Side-chain edits to a minibinder against a tautomerase

The target, a tautomerase enzyme or possibly one domain of it: MPLVQVSLRRGKPAAYHQAIFDGVYRAMRETFNAPEDDRFMTLTEHDASTFSVSPTYFGIARSDDVVIIQITANNTRNREQKQALYRRIVELLGEEPGIRPEDVFINLVEVLPENWSFGNGLAQYAQ

The starting binder, a helical design of 88 residues: SGHHRRMRRIKAVFRELRALKAEMDSDDEELENIKSEMLQEVEHAIHVFWKNLGSADANRAQVELDHEAELRRILAKYKAKLAAALAQ

Predicted structure:
Amino acid sequence: MPLVQVSLRRGKPAAYHQAIFDGVYRAMRETFNAPEDDRFMTLTEHDASTFSVSPTYFGIARSDDVVIIQITANNTRNREQKQALYRRIVELLGEEPGIRPEDVFINLVEVLPENWSFGNGLAQYAQ
Amino acid sequence: SGHHRRMRRIKAVFRELRALKAEMDSDDEELENIKSEMLQEVEHAIHVFWKNLGSADANRAQVELDHEAELRRILAKYKAKLAAALAQ
């Protein structure tokens, strides 16, 4: 079950934000075998003073439209699945809402399944 | 009680799955991939269990029995996959 946190500059319409959520959700469905109703996503808009991203790190030319996507997931996926996830997110966000590959920044955070409590103070994976 | 007995059997299968996971902890990419596949199936089984328990029409005893059966299926599947990989 992935948790998705999206950060980007303010100024995009709600449809732009929804396209990001839908693209990431679909990518996780296809590459991480995420369950159909497994959607936990937030998005934070930033002004220039609270958003500082290198325009050139690793020789990648980023614009002010860079989107930071942090995905927290169980440590149960292999390298090929992770690489497929990154490629698929870029593909889908490039189609809708039309984000350049250079502007898609992804960080995957792996956690032990016991690190989740989905509600009621229970660790549902700690069976 | 019936519930306590069913939960004990489920916990026992999880112990076997953890032992099988430990057998696949290695630098061998094939074993790591088999381990990842198994852990993803276990993750999904737990998701289905909680989803079924949350249903308004839930038969909790049957949900627990189905959970045990699925975990045992996963265990048998991945014991066979590991044995096949080690025989290569």

The site consisted mostly of target loops: the region around P35, the polar stretch from N74 to N78 with Q81 on the adjoining helix, and the tail from L122 to the terminal Q127. The binder laid its second helix across these, with N33, L39, Q40 and E43 at the polar stretch, H47 at P35, and I46 and W50 at the tail. F14 and R18 reached the tail from its first helix.

Every structure and binding outcome here came from computation, with no experimental measurement behind it. Each variant was made from, and compared with, the best design up to that point, called the baseline.

Variant 1. The edit was H47Y, in the binder's second helix, where the histidine had rested against the target's P35. Placed in the baseline, it shifted predicted binding favorably. The tyrosine stayed on P35 and also reached the target's D37, packing against it and forming a hydrogen bond. Aromatic rings sit well on proline, and the longer side chain probably helped by carrying a hydroxyl out to the aspartate. H47Y was carried forward.

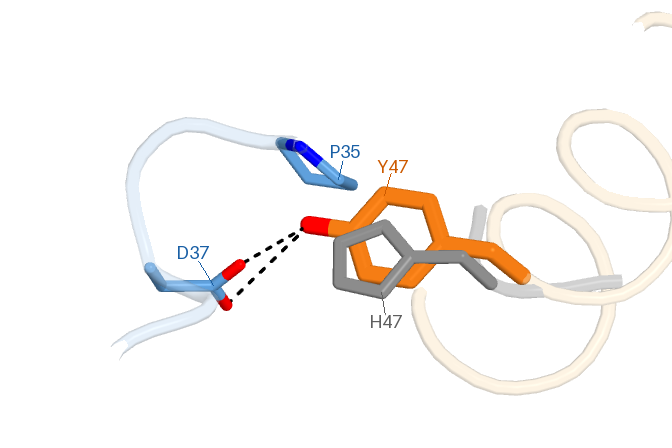
H47Y beside the target's P35 and D37, with the old side chain in gray, the new one in orange and target residues in blue. Throughout, dashed lines are the polar contacts of just the one model drawn; a bond that most other predictions lack is treated as absent in the text.

Variant 2. R18Y and W50F were made together. Binder R18, in the first helix, had only grazed the target's Q127 in this baseline, while W50, in the second, had lain against L122 and Q124 and hydrogen-bonded to the Q124 backbone. This variant was predicted to be a weaker binder than the baseline. Y18 remained marginal, and F50 kept only the packing on Q124. Phenylalanine is smaller than tryptophan and lacks its ring NH, which makes W50F the likelier cause, although it was not tested alone. Neither edit was kept.

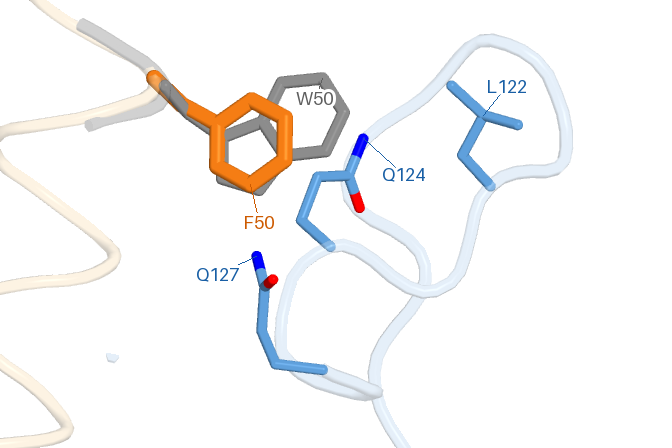
W50F with the target's L122, Q124 and Q127.

Variant 3. The edits were F14L and A56P. Binder F14 had packed on the target's Q127 from the first helix, and A56 lay in a loop with no lasting target contact. The pair amounted to an upgrade in predicted binding. L14 still packed on Q127 and P56 stayed clear of the target, but H67, in the binder's third helix, now packed on Q127 and hydrogen-bonded to it. The smaller leucine may have let the tail settle against H67, or the proline may have stiffened the loop leading to that helix. Both edits entered the baseline.

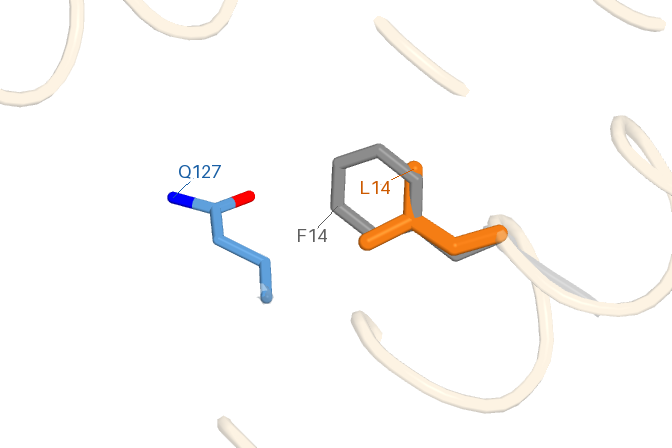
F14L with the target's Q127.

Variant 4. R18K was combined with S36Y. Binder R18 had brushed the target's Q127, and S36, in the second helix, had made only glancing contact with T76, R77 and N78. In predicted binding, the variant was improved. K18 had no steady contact, whereas Y36 packed along T76, R77 and N78. A broad ring with a polar tip can cover a hydrophilic loop that serine hardly reaches, so the tyrosine was the more plausible source of the gain. Both edits were carried forward.

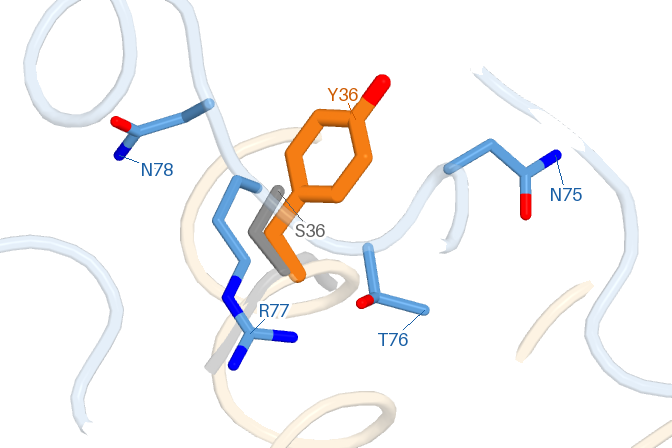
S36Y with the target's N75, T76, R77 and N78.

Variant 5. S55A and N59D changed two binder loop residues, neither in steady contact with the target. Introduced into the baseline, they left predicted binding about where it was. The new residues also stayed off the target, which probably explains why losing a hydroxyl and adding a negative charge mattered so little. The baseline stood.

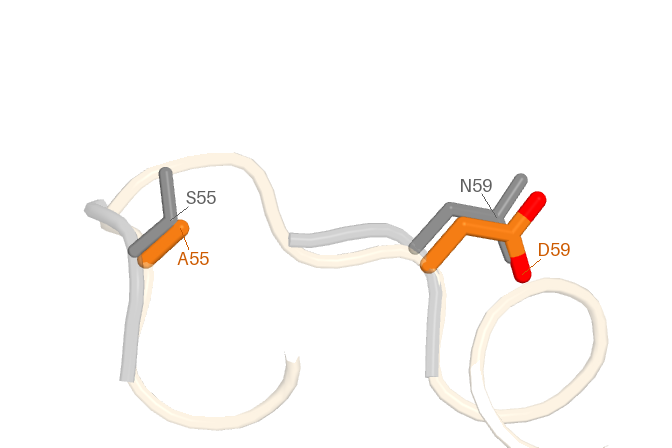
S55A and N59D, with no target residue close enough to be drawn.

Variant 6. N59D was paired this time with V63I, in the binder's third helix. Neither original residue had a lasting hold on the target. This variant was expected to bind much as the baseline did. D59 and I63 made no steady contacts either, so the isoleucine's extra carbon apparently added nothing to the interface. The edits were set aside.

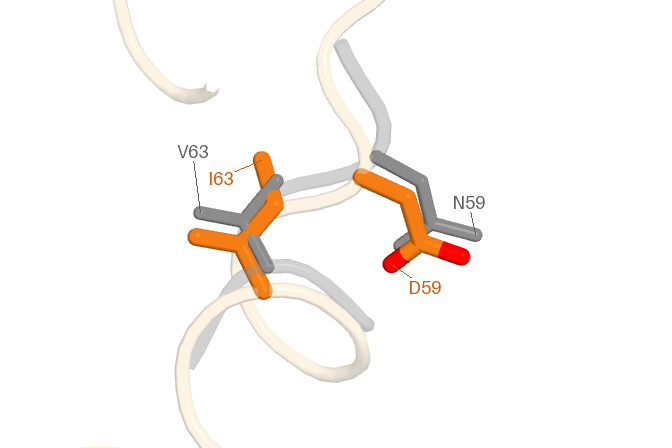
N59D and V63I, with no target residue near enough to appear.

Variant 7. F49I and W50P altered neighbors in the binder's second helix. F49 had lightly touched the target's Q127, and W50 had held L122 and Q124. The result was a large downgrade in predicted binding. No reliable bound arrangement emerged, so new contacts could not be assigned. Proline lacks a backbone NH and tends to disrupt helices, and here it also removed the tryptophan ring. That could account for the loss, but F49I may have contributed. Both edits were dropped.

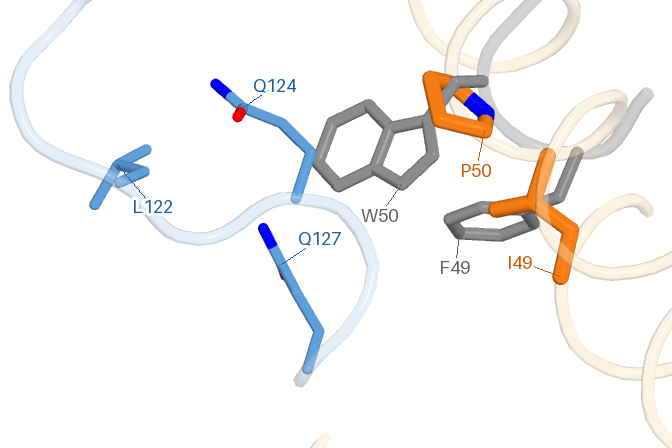
W50P and F49I with the target's L122, Q124 and Q127.

Variant 8. The edits were K11R, in the binder's first helix, and K79Q, in its third. K11 had just reached the target's Q127, and K79 had no regular contact. As far as modelled binding went, the variant was essentially unchanged. R11 packed on Q127, while Q79 remained away from the target. An added contact on the terminal residue thus brought no evident benefit, and the baseline was retained.

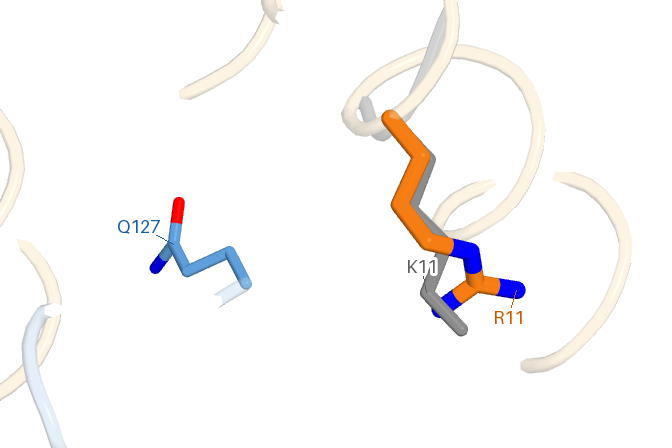
K11R with the target's Q127.

Variant 9. I46Y and F49L both lay in the binder's second helix. I46 had packed on the target's Y125 and Q127, and F49 had skimmed Q127. Together they moved predicted binding in an unfavorable direction. Y46 kept the packing on Y125 and hydrogen-bonded to the Q127 backbone, while L49 had no steady contact. Q127 now lay against the binder's W50 and lost its contacts with L14 and H67. The bulkier tyrosine, the loss of the F49 ring, or both may have shifted the tail out of a better position. Neither edit was adopted.

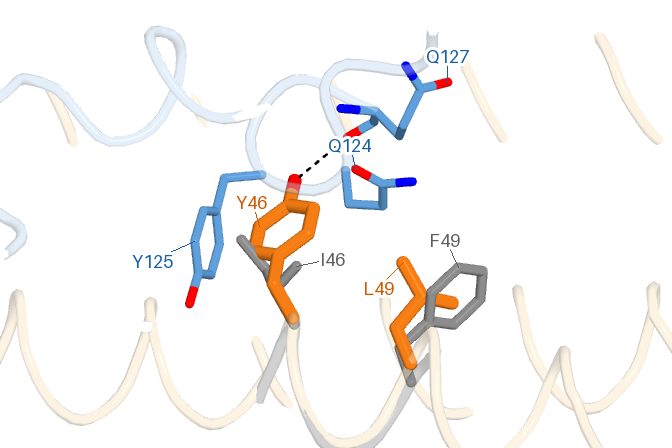
I46Y and F49L with the target's Q124, Y125 and Q127.

Variant 10. Y36L was made alongside F49I. Binder Y36 had covered the target's T76, R77 and N78, and F49 had sat at the fringe of Q127. The variant was a far weaker predicted binder than the baseline. L36 kept T76 and N78 but missed R77, as did the binder's Q40. At the tail, I49 made no steady contact, and Q127 lost its packing with I46 and its hydrogen bond with H67. Both ends of the interface loosened, perhaps because each had lost an aromatic ring, so the blame could not be assigned to one edit. Both were discarded.

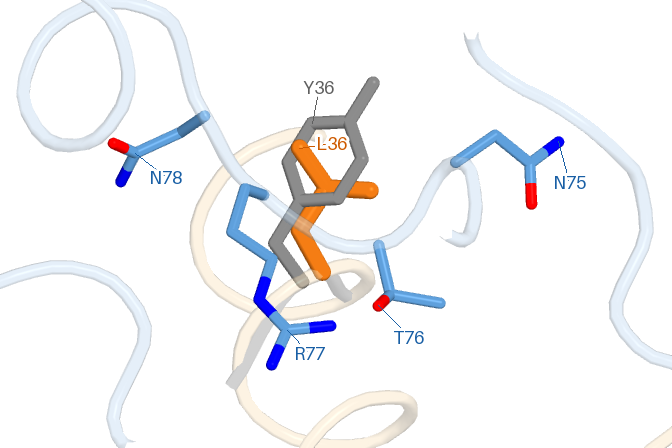
Y36L with the target's N75, T76, R77 and N78.

Variant 11. The single edit L39F replaced a leucine in the binder's second helix that had packed on the target's T76. It counted as a downgrade to computed binding. F39 made only faint contact with T76, and new packing between the binder's K11 and the target's Q127 did not make up for it. Leucine's branched shape apparently fitted this spot better than a larger, flat ring. L39 stayed.

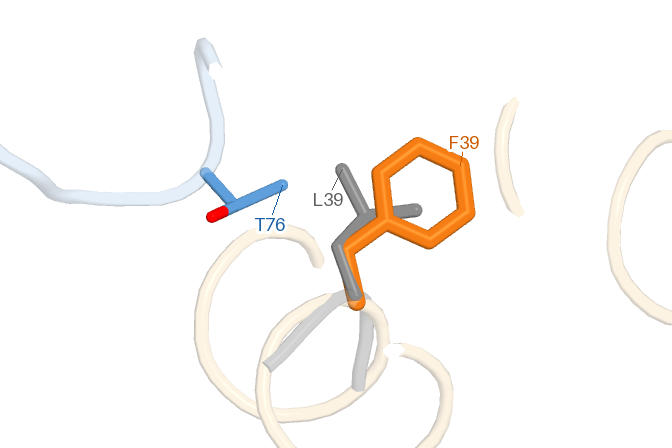
L39F with the target's T76.

Variant 12. L14I was combined with Y36E. Binder L14 had lain against the target's Q127, and Y36 along T76, R77 and N78. Predicted binding was severely impaired. I14 still packed on Q127, but E36 held only N78, and the hydrogen bond from the binder's N33 to N78 disappeared. Glutamate formed no salt bridge with the target's nearby R77. The lost coverage of the loop seemed the main cost, though L14I could not be excluded. The baseline was kept.

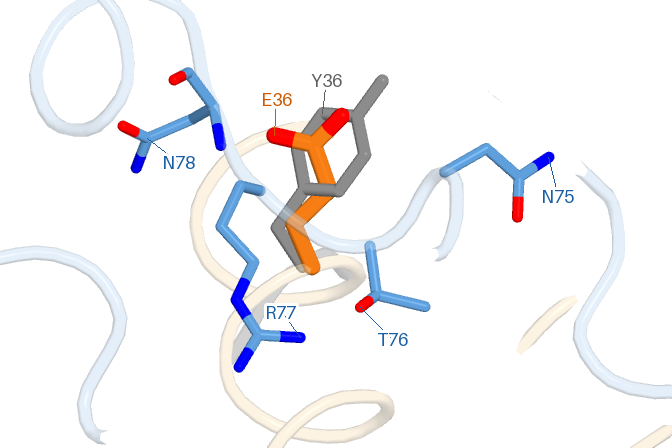
Y36E with the target's N75, T76, R77 and N78.

Variant 13. L14F and Y36S restored two starting residues, replacing the binder's leucine on the target's Q127 and its tyrosine on T76, R77 and N78. In the baseline, these edits shifted predicted binding unfavorably. F14 packed on Q127, but the binder's H67 no longer did, consistent with the idea that leucine left it more room. S36 hydrogen-bonded to the loop backbone at T76 and N78, yet supplied none of the ring's packing. Either reversal could have contributed, and neither was retained.

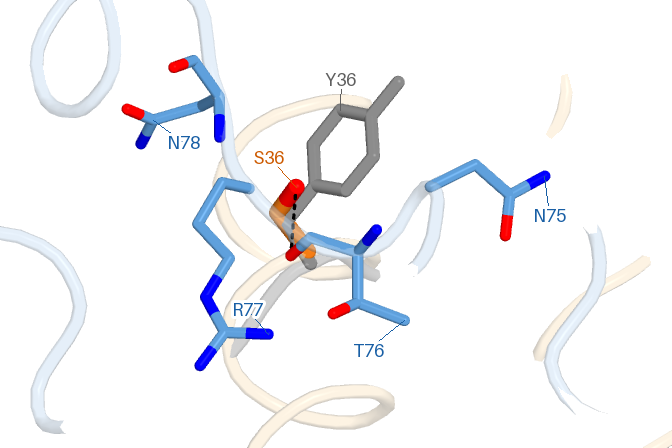
Y36S with the target's N75, T76, R77 and N78.

Variant 14. The edit was A12Q, at a position in the binder's first helix with no steady target contact. The variant was scarcely different from the baseline in predicted binding. Q12 did not engage the target either. Glutamine is comfortable in helices and presumably fitted without disturbing anything. It was not carried forward.

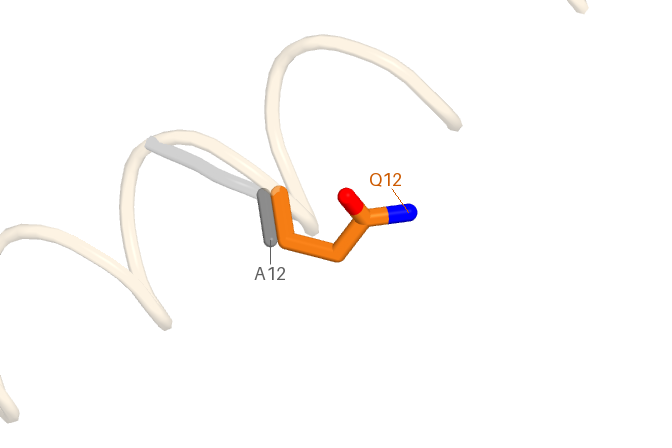
A12Q, with no target residue close enough to be shown.

Variant 15. I10R, in the binder's first helix, was paired with L39Y. I10 had made slight contact with the target's Q127, and L39 had packed on T76. This was a major downgrade in expected binding. Y39 still packed on T76, and R10 hydrogen-bonded to the Q127 backbone. However, Q127 gained contact with the binder's W50 while losing its packing with L14 and I46 and its hydrogen bond with H67. The arginine may have drawn the tail out of place, and a ring at position 39 may again have fitted poorly. Both edits were rejected.

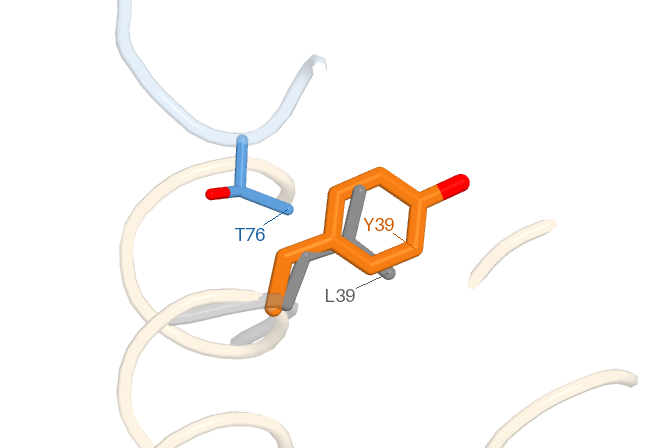
L39Y with the target's T76.

Variant 16. The edits were Q40N and H67K. Binder Q40 had packed on the target's T76 and R77 and hydrogen-bonded to Q81 and the T76 backbone, while H67 had packed on Q127 and hydrogen-bonded to it. In the prediction, binding was greatly impaired. N40 only brushed the target's F32, N33, T76 and R77, probably because its amide sat one carbon short. K67 made no steady contact, and Q127 left the binder's L14 and I46 for W50. Binder E43 gained a hydrogen bond to the backbone of the target's M1, which did not compensate. Either edit could have been costly, and neither was kept.

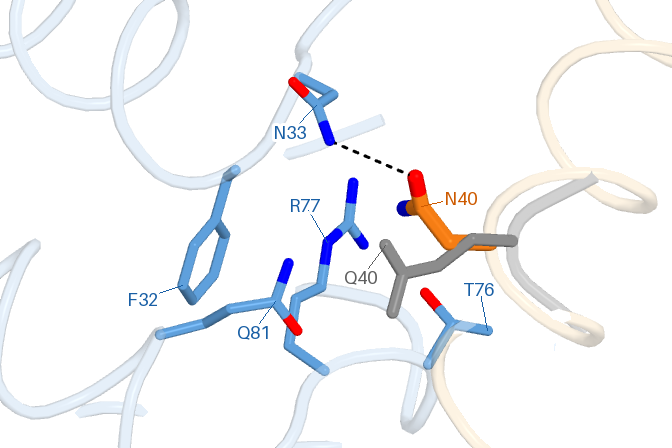
Q40N with the target's F32, N33, T76, R77 and Q81.

The best design overall was variant 4, carrying F14L, R18K, S36Y, H47Y and A56P. Its interface was modelled with confidence, and its predicted binding was far better than that of the starting binder.

Its sequence: SGHHRRMRRIKAVLRELKALKAEMDSDDEELENIKYEMLQEVEHAIYVFWKNLGSPDANRAQVELDHEAELRRILAKYKAKLAAALAQ

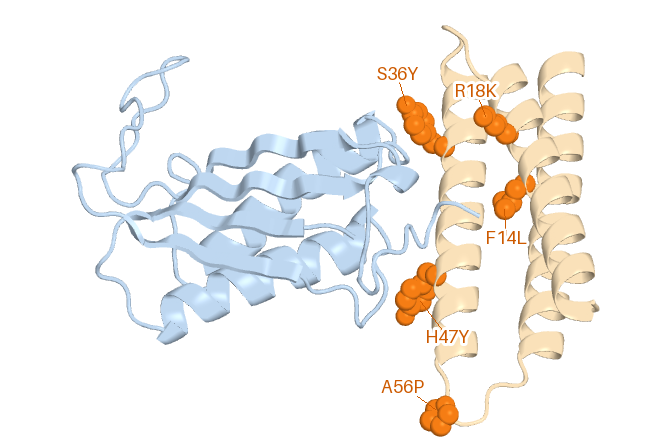
The final complex, with the target in pale blue, the binder in pale orange and the side chains that differ from the start as orange spheres.

The predictions favored a binder whose second helix spanned the site. At the target's N74 to Q81 stretch, that meant a broad tyrosine at binder position 36, a leucine at 39, and a glutamine at 40 long enough to reach Q81 and the T76 backbone. Binder N33 hydrogen-bonded to N78, and E43 hydrogen-bonded to N74 and T76 and formed a salt bridge with R77, although neither was varied. Binder E29 lay near the target's like-charged E80, a possible repulsion that went untested. At the target's P35 and D37, the favored residue was Y47, which offered both a ring and a hydrogen-bond donor.

At the target's tail, the predictions favored W50 on L122 and Q124, I46 on Y125 and Q127, and L14 and H67 around Q127, with F49 left in place. They argued against aromatic rings at 39, smaller side chains at 36, 40 or 50, proline in the contact helix, and new hydrogen bonds to Q127 that came at the expense of its existing packing. Apart from H47Y and L39F, these preferences rested on paired edits and were correspondingly less certain. Variants that changed only residues away from the target made little predicted difference.